# Fitting a minibinder to a VapC45 PIN-like domain

A surface that mixes oily and polar groups sets a binder two tasks: it must cover the nonpolar side chains closely, and it must compensate any charged or hydrogen-bonding group that it takes out of water. The target here, a VapC45 PIN-like domain-containing protein from Burkholderiales, presents such a surface. Its largely helical site places leucine, valine and tryptophan beside serine, arginine and glutamate.

Target sequence: MRFLFDANLPPDLAHAIRELCTSEPGVDEVIHLSDKFPRSTPDLAWIPALGQGWYIISIDKFAKSRGQEREALRREGHTVYVLDPQWSKHPFWLKSSRLVLWWPQVLEHARLTAGGGFRIPWQHTSSKKFQGL

The binder is an 85-residue minibinder that meets this site with two helices.

Starting design: MSEEERKEVKKELKELKEEYVIVSAEFLRLFPKIAANILEKAEEDPESTPEDLEAEMEYKLGRYADFKEMVQKELEKRIKELEAL

Predicted structure:
Amino acid sequence: MRFLFDANLPPDLAHAIRELCTSEPGVDEVIHLSDKFPRSTPDLAWIPALGQGWYIISIDKFAKSRGQEREALRREGHTVYVLDPQWSKHPFWLKSSRLVLWWPQVLEHARLTAGGGFRIPWQHTSSKKFQGL
Amino acid sequence: MSEEERKEVKKELKELKEEYVIVSAEFLRLFPKIAANILEKAEEDPESTPEDLEAEMEYKLGRYADFKEMVQKELEKRIKELEAL
């Protein structure tokens, strides 16, 4: 599985999750968008250039998309996990804690999923199922 | 503070305390796996020296410990803030 954190999330958060995943079987890459592309790269440019079947972690984007970006993600077979708007109201280290809390469930869901869009709520639950976008 | 606000604070406090325990346990679970991975890669690398292994251990496990400490400090701070209400 290959994971990409989009430009609206901190690079340091993506890289912290990458380090936590060092020994996780089946996790091949965890990157931030800026690791592969210039920060200003438009969504419609990087989505097809990324390759197929990635798992995108996003905030404030792709959630309500009947737009070109969601269609581009779907066309490339990407799965997207969108952090709900409540995440933006919290400081970096509290978001980091909550993402570590969610991350085993995200990995389990991702192993069973190819394509689609899903919401990660701020409020943590033990559910192994995420609501569709 | 209203009754509804008091109930919300109590709920959030319980959830943060549970999060602290679970996240802390996750860090403990991951520590030996990260260390074992560093050892395995060093054994597979013909150019690796004992000095390279020690430097890699200090760097990666040190950064892991720093990240864990910062996460735990933020949770403790938030819990203390809610307990003071």

Every structure and binding outcome described here comes from computation, with no measurement behind it. Each variant is made from the current lead and compared with it, and the starting design holds that role first.

## 1. K11Y and E19V

What do K11Y and E19V together do to binding? They are predicted to impair it severely.

In the current lead, binder E19 on helix 1 forms a salt bridge with target R98, hydrogen-bonds to target S97 and the R98 backbone, and rests against R98 and L101. Valine cannot supply those polar interactions. Binder K11, on the same helix, has no lasting contact. The variant has no reliable modelled pose, and although E19V is the likelier cause, the pair does not isolate it. Neither edit is kept.

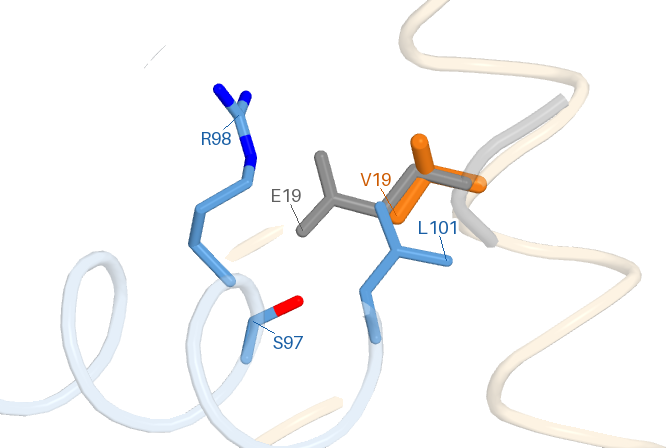
Binder edit E19V is overlaid on the earlier design's pose, with the old side chain gray, the new one orange, and target S97, R98 and L101 blue. Dashes in these pictures mark polar contacts in a single prediction; the discussion ignores those that don't recur across predictions.

## 2. M70F

What affinity change is expected from M70F? A large decrease.

Binder M70, on helix 2, lies against target W93. Phenylalanine is also nonpolar, but it replaces a flexible chain with a rigid ring, and the binder can no longer be placed with confidence. The space beside the tryptophan may need a side chain that bends to fit. M70 stays.

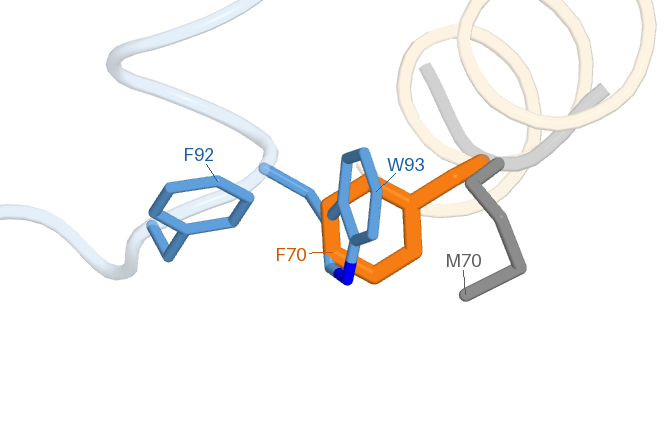
Binder edit M70F is superimposed on the earlier pose beside target F92 and W93.

## 3. E15H and E19S

Do E15H and E19S give the target a stronger partner than the current lead? No, the prediction is a much weaker one.

Both edits remove a carboxylate from helix 1. Binder E15 hydrogen-bonds to Q123 in a target loop, while binder E19 engages target S97, R98 and L101. Histidine and serine can form hydrogen bonds, but histidine has a different geometry, and serine is short and uncharged. No dependable pose emerges, and either edit could be responsible. Both are dropped.

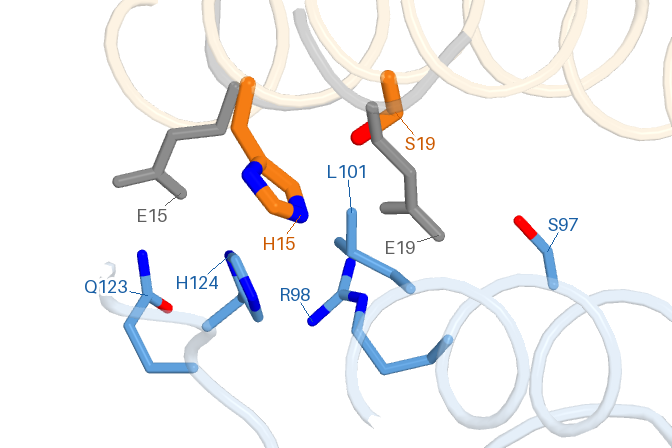
Binder edits E19S and E15H are laid onto the earlier pose near target S97, R98, L101, Q123 and H124.

## 4. V23Y and E74M

Does the variant with V23Y and E74M retain, exceed or fall short of the current lead's binding? It is predicted to fall far short.

Binder V23 on helix 1 touches target V100, and binder E74 on helix 2 lies along target P91, W93 and L94. Tyrosine adds considerable bulk at one position, while methionine removes the charge at the other. With no well-defined complex to inspect, their effects cannot be separated. The current lead stands.

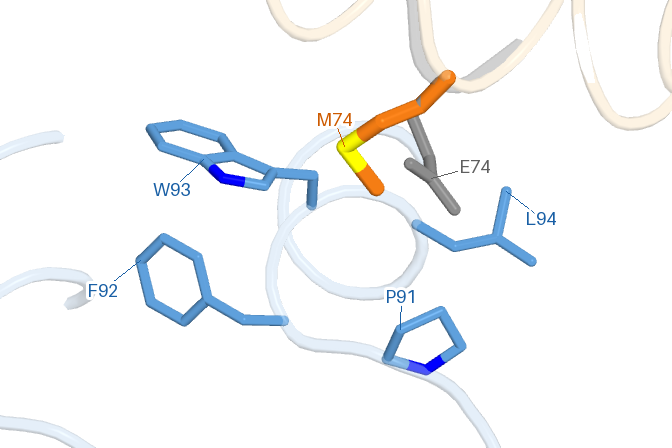
Binder edit E74M appears on the earlier pose with target P91, F92, W93 and L94.

## 5. E74I

How does E74I affect binding? It sharply impairs modelled binding.

The target residues around binder E74, namely P91, W93 and L94, are largely nonpolar, so isoleucine might seem a natural match. Yet the variant finds no convincing placement. Glutamate may lay its methylene groups against this patch while keeping its charged tip in water, which the shorter, branched isoleucine cannot imitate. The edit is discarded.

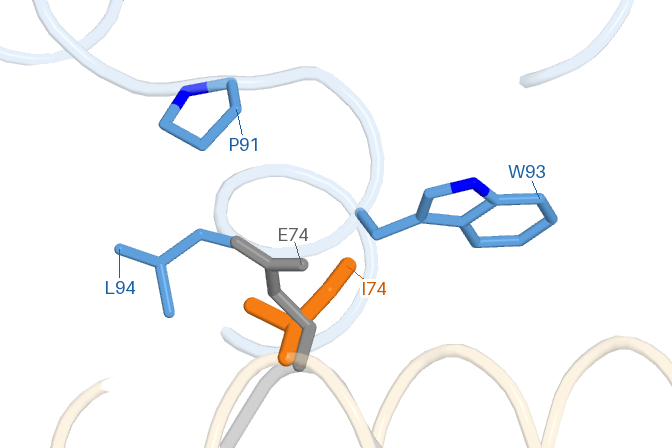
Binder edit E74I is overlaid on the earlier pose next to target P91, W93 and L94.

## 6. E19D

What happens to the expected affinity with E19D? It drops steeply.

Aspartate keeps the negative charge of binder E19 but is one methylene shorter, and the bound arrangement becomes uncertain. Charge alone therefore seems insufficient. The carboxylate probably needs glutamate's reach to pair with target R98 while also hydrogen-bonding to S97 and the R98 backbone. The current lead keeps its glutamate.

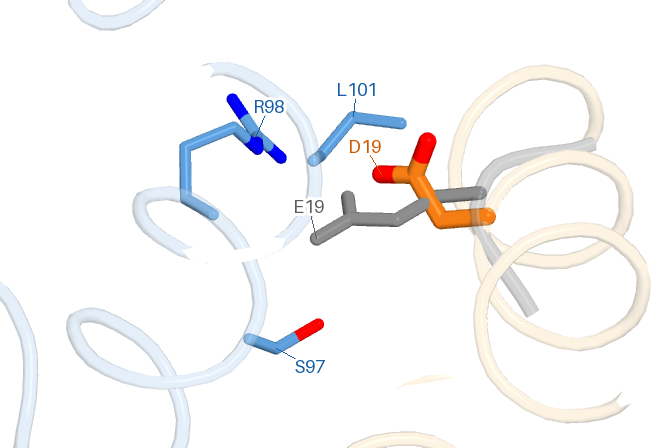
Binder edit E19D is set on the earlier pose among target S97, R98 and L101.

## 7. L75Y

Is the L75Y variant a stronger partner for the target than the current lead? No, it is computed to be far weaker.

Binder L75, on helix 2, sits against the small target residue S97. Tyrosine could in principle hydrogen-bond to a serine, but no trustworthy pose supports that here. Its long ring more plausibly crowds a spot where the helices approach closely. L75 remains.

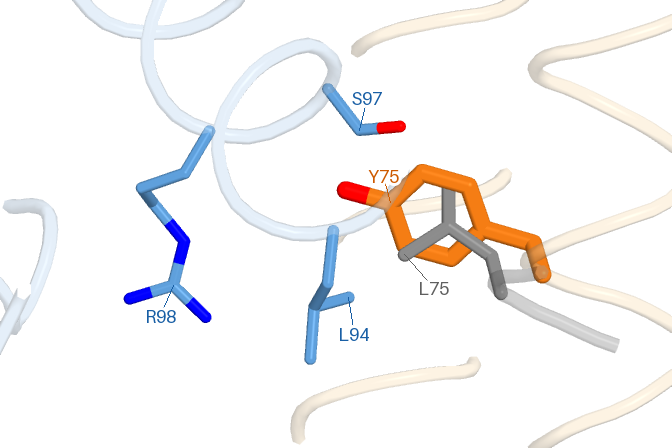
Binder edit L75Y is shown with target L94, S97 and R98.

## 8. V23Y

Does V23Y alone match, surpass or trail the current lead? Its predicted binding trails by a wide margin.

Replacing the compact binder valine that touches target V100 is enough to leave the complex unresolved, perhaps because the ring has too little room. This edit could thus account for the result of variant 4, although that does not show E74M to be harmless. V23 is retained.

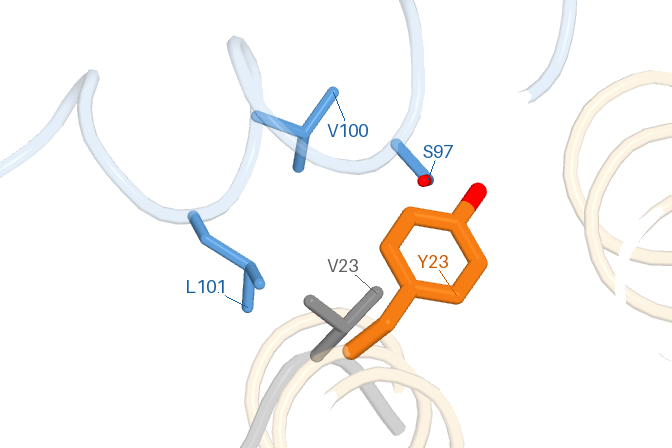
Binder edit V23Y is shown beside target S97, V100 and L101.

## 9. E74K

What does E74K do to binding? It is predicted to weaken it greatly.

Lysine, like glutamate, offers a nonpolar stem with a charged tip, yet the binder has no settled position against target P91, W93 and L94. A stem and a water-friendly end are apparently not enough. Together with E74I, this suggests that glutamate's particular length or negative charge matters, though its contacts do not reveal why. E74 stays.

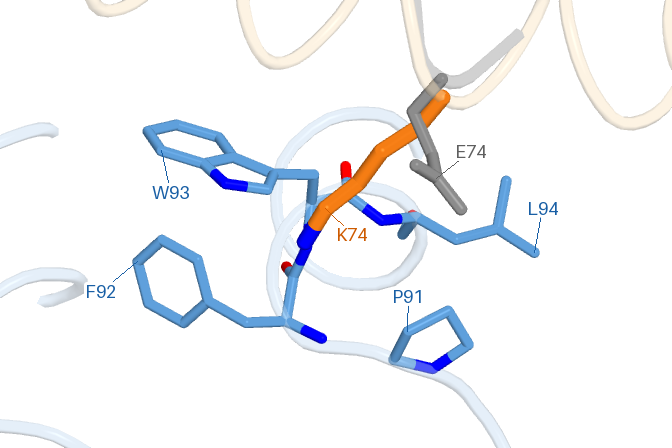
Binder edit E74K is superimposed on the earlier pose near target P91, F92, W93 and L94.

## 10. I22V and E74M

What change in affinity is expected when I22V accompanies E74M? A large loss.

Binder I22, on helix 1, meets target L101, and trimming it to valine may loosen that nonpolar contact. E74M removes the glutamate beside target W93 and L94. The earlier edits at binder position 74 cast suspicion on methionine, but this variant has no reliable pose and isolates neither edit. Neither is carried forward.

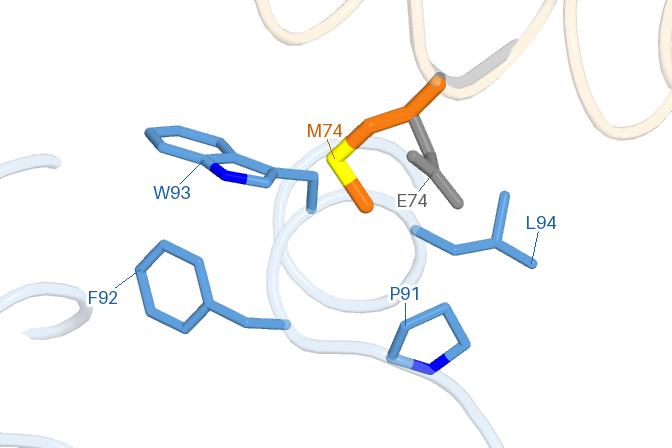
Binder edit E74M from this variant is laid onto the earlier pose with target P91, F92, W93 and L94.

## 11. E19V

Does E19V by itself offer the target a stronger partner? No, a far weaker one is predicted.

Valine could still present a nonpolar surface to target L101, but it cannot replace the salt bridge to R98 or the neighbouring hydrogen bonds, and no credible complex results. E19V is therefore sufficient to explain variant 1, leaving the effect of K11Y unknown. As with aspartate, the inference is that this position needs both charge and reach. The current lead is unchanged.

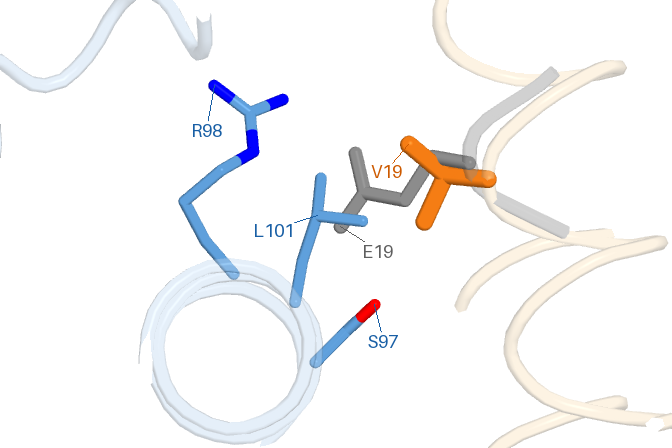
The lone binder edit E19V is overlaid on the earlier pose beside target S97, R98 and L101.

## 12. Y64F

Does the Y64F variant retain, exceed or fall short of the current lead's binding? It is predicted to exceed it by a wide margin.

Binder Y64, on helix 2, makes no consistent contact, whereas F64 settles against target L20. Binder F27 also gains a contact with that leucine. The edit removes only a hydroxyl, a group that is costly to bury without a hydrogen-bond partner, so its loss probably lets the ring join a nonpolar cluster around L20. This variant becomes the current lead.

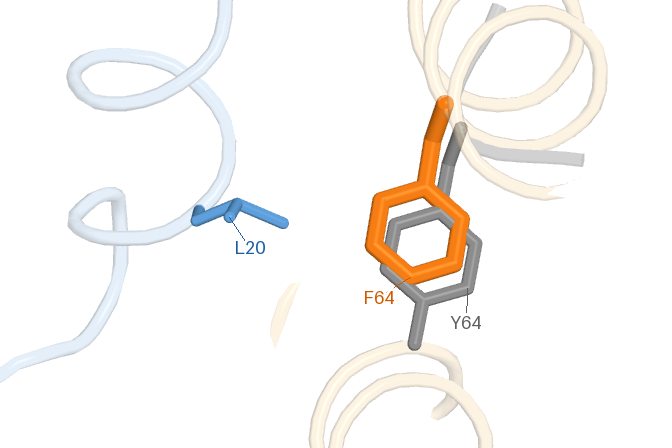
Binder edit Y64F is shown with target L20.

## 13. V23L

What effect does V23L have on binding? It severely impairs the modelled interaction.

In the current lead, binder V23 nestles against both target V100 and L101. Leucine is similarly oily, but it is one carbon larger and branches farther from the backbone, and the binder's placement becomes doubtful. Since tyrosine also fares badly here, a tight limit on size or shape is a reasonable inference. The edit is dropped.

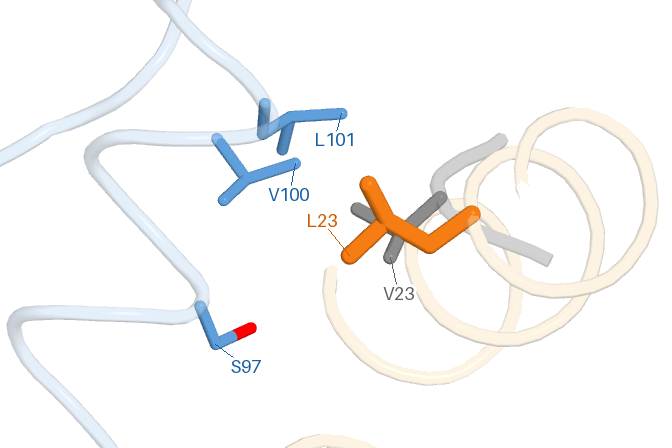
Binder edit V23L is shown near target S97, V100 and L101.

## 14. K11E

How much is affinity expected to change with K11E? Not to any real extent.

Neither lysine nor glutamate at this position on binder helix 1 keeps a steady contact with the target. Even a charge reversal seems to matter little at this spot outside the interface. The current lead continues with K11.

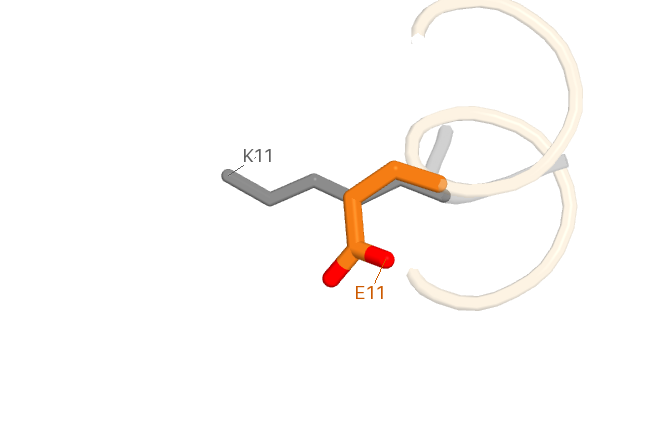
Binder edit K11E is shown with no target residue near enough to draw.

## 15. K60R

Does K60R give the target a stronger partner than the current lead? Yes, the prediction is a stronger one.

Binder K60, on helix 2, only grazes target E19, which is a different residue from the binder's own E19. R60 forms a salt bridge with it, plausibly because arginine's longer reach and broad charged group suit the carboxylate.

Elsewhere, binder R63 gains a hydrogen bond to target H15, binder F64 reaches target E19, and binder E74 touches target P91. Binder V23 loses contact with target L101, as does binder F27 with target L20, so the benefit may reflect a wider adjustment. K60R joins Y64F in the current lead.

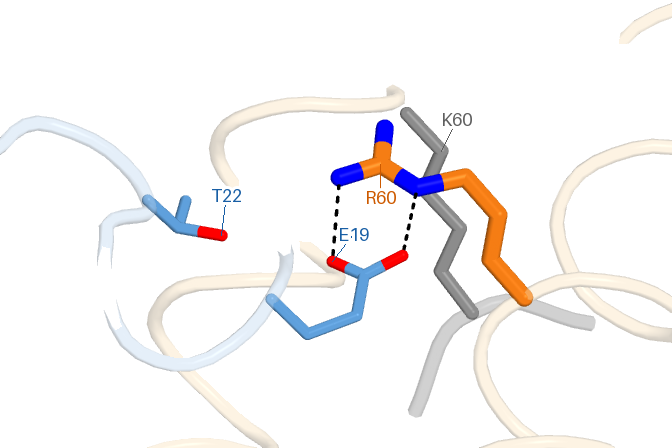
Binder edit K60R is shown beside target E19 and T22.

## 16. L30A and R78Q

Does the variant with L30A and R78Q match, surpass or trail the current lead? It surpasses it in predicted binding.

On binder helix 1, A30 still touches target L20, as the larger leucine does. On helix 2, Q78 lies against target L94, whereas R78 has no stable contact. Binder V23 regains target L101, F64 adds target A16, and F67 adds target D12. Binder F67 gives up target V100, and E74 gives up target P91.

Smaller side chains may allow closer seating, and glutamine removes a positive charge from the region facing target R98, but neither edit can be credited separately. Both are kept.

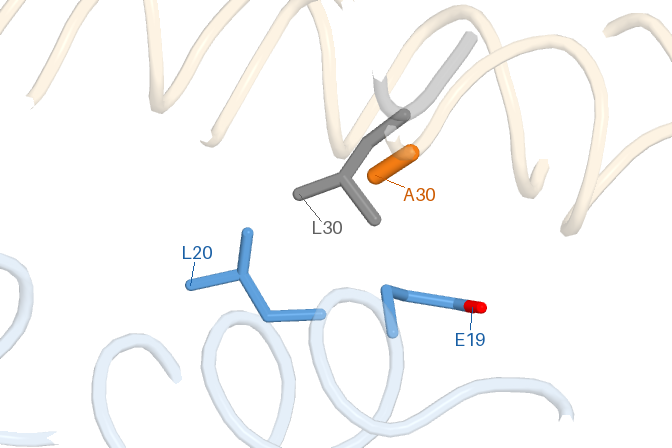
Binder edit L30A is shown with target E19 and L20.

## The final design

The best design overall is variant 16, which carries L30A, K60R, Y64F and R78Q. Its interface is confidently modelled, and it is predicted to bind far better than the starting design.

Final sequence: MSEEERKEVKKELKELKEEYVIVSAEFLRAFPKIAANILEKAEEDPESTPEDLEAEMEYRLGRFADFKEMVQKELEKQIKELEAL

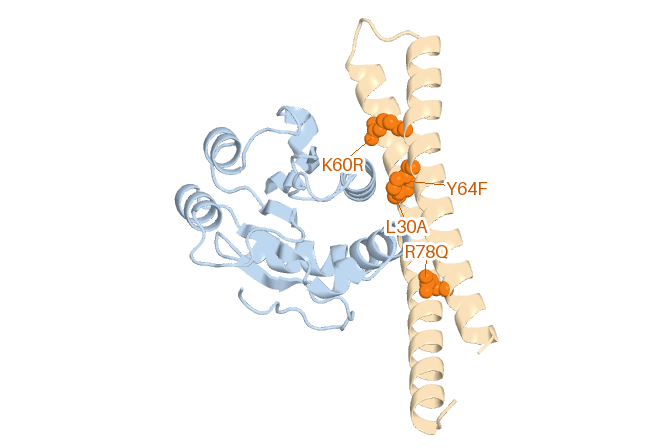
The whole final complex shows the target in pale blue and the binder in pale orange, with side chains that differ from the start as orange spheres.

## What this target wants from a binder

The predictions favor charged side chains long enough to reach their partners: glutamate at binder position 19 for target S97 and R98, and arginine at binder position 60 for target E19. Binder R63 adds a salt bridge to target D12 and a hydrogen bond to H15, though it also sits near the like charge of target R18.

They also favor closely fitted nonpolar contacts. Phenylalanine at binder position 64 covers target A16, E19 and L20, while valine at position 23 suits target V100 and L101. Binder M70 and E74 are preferred beside target W93, and binder L75 beside target S97. Binder I22, F67 and V71 contribute further packing, although none is edited alone. Alanine at position 30 and glutamine at 78 are supported only as a pair.

On the binder, the predictions argue against shortening or neutralizing E19, enlarging V23, placing phenylalanine at 70 or tyrosine at 75, exchanging E74 for a nonpolar or positive residue, and leaving a hydroxyl on the ring at 64. At this site, a single methylene or hydroxyl can make a large difference to computed binding.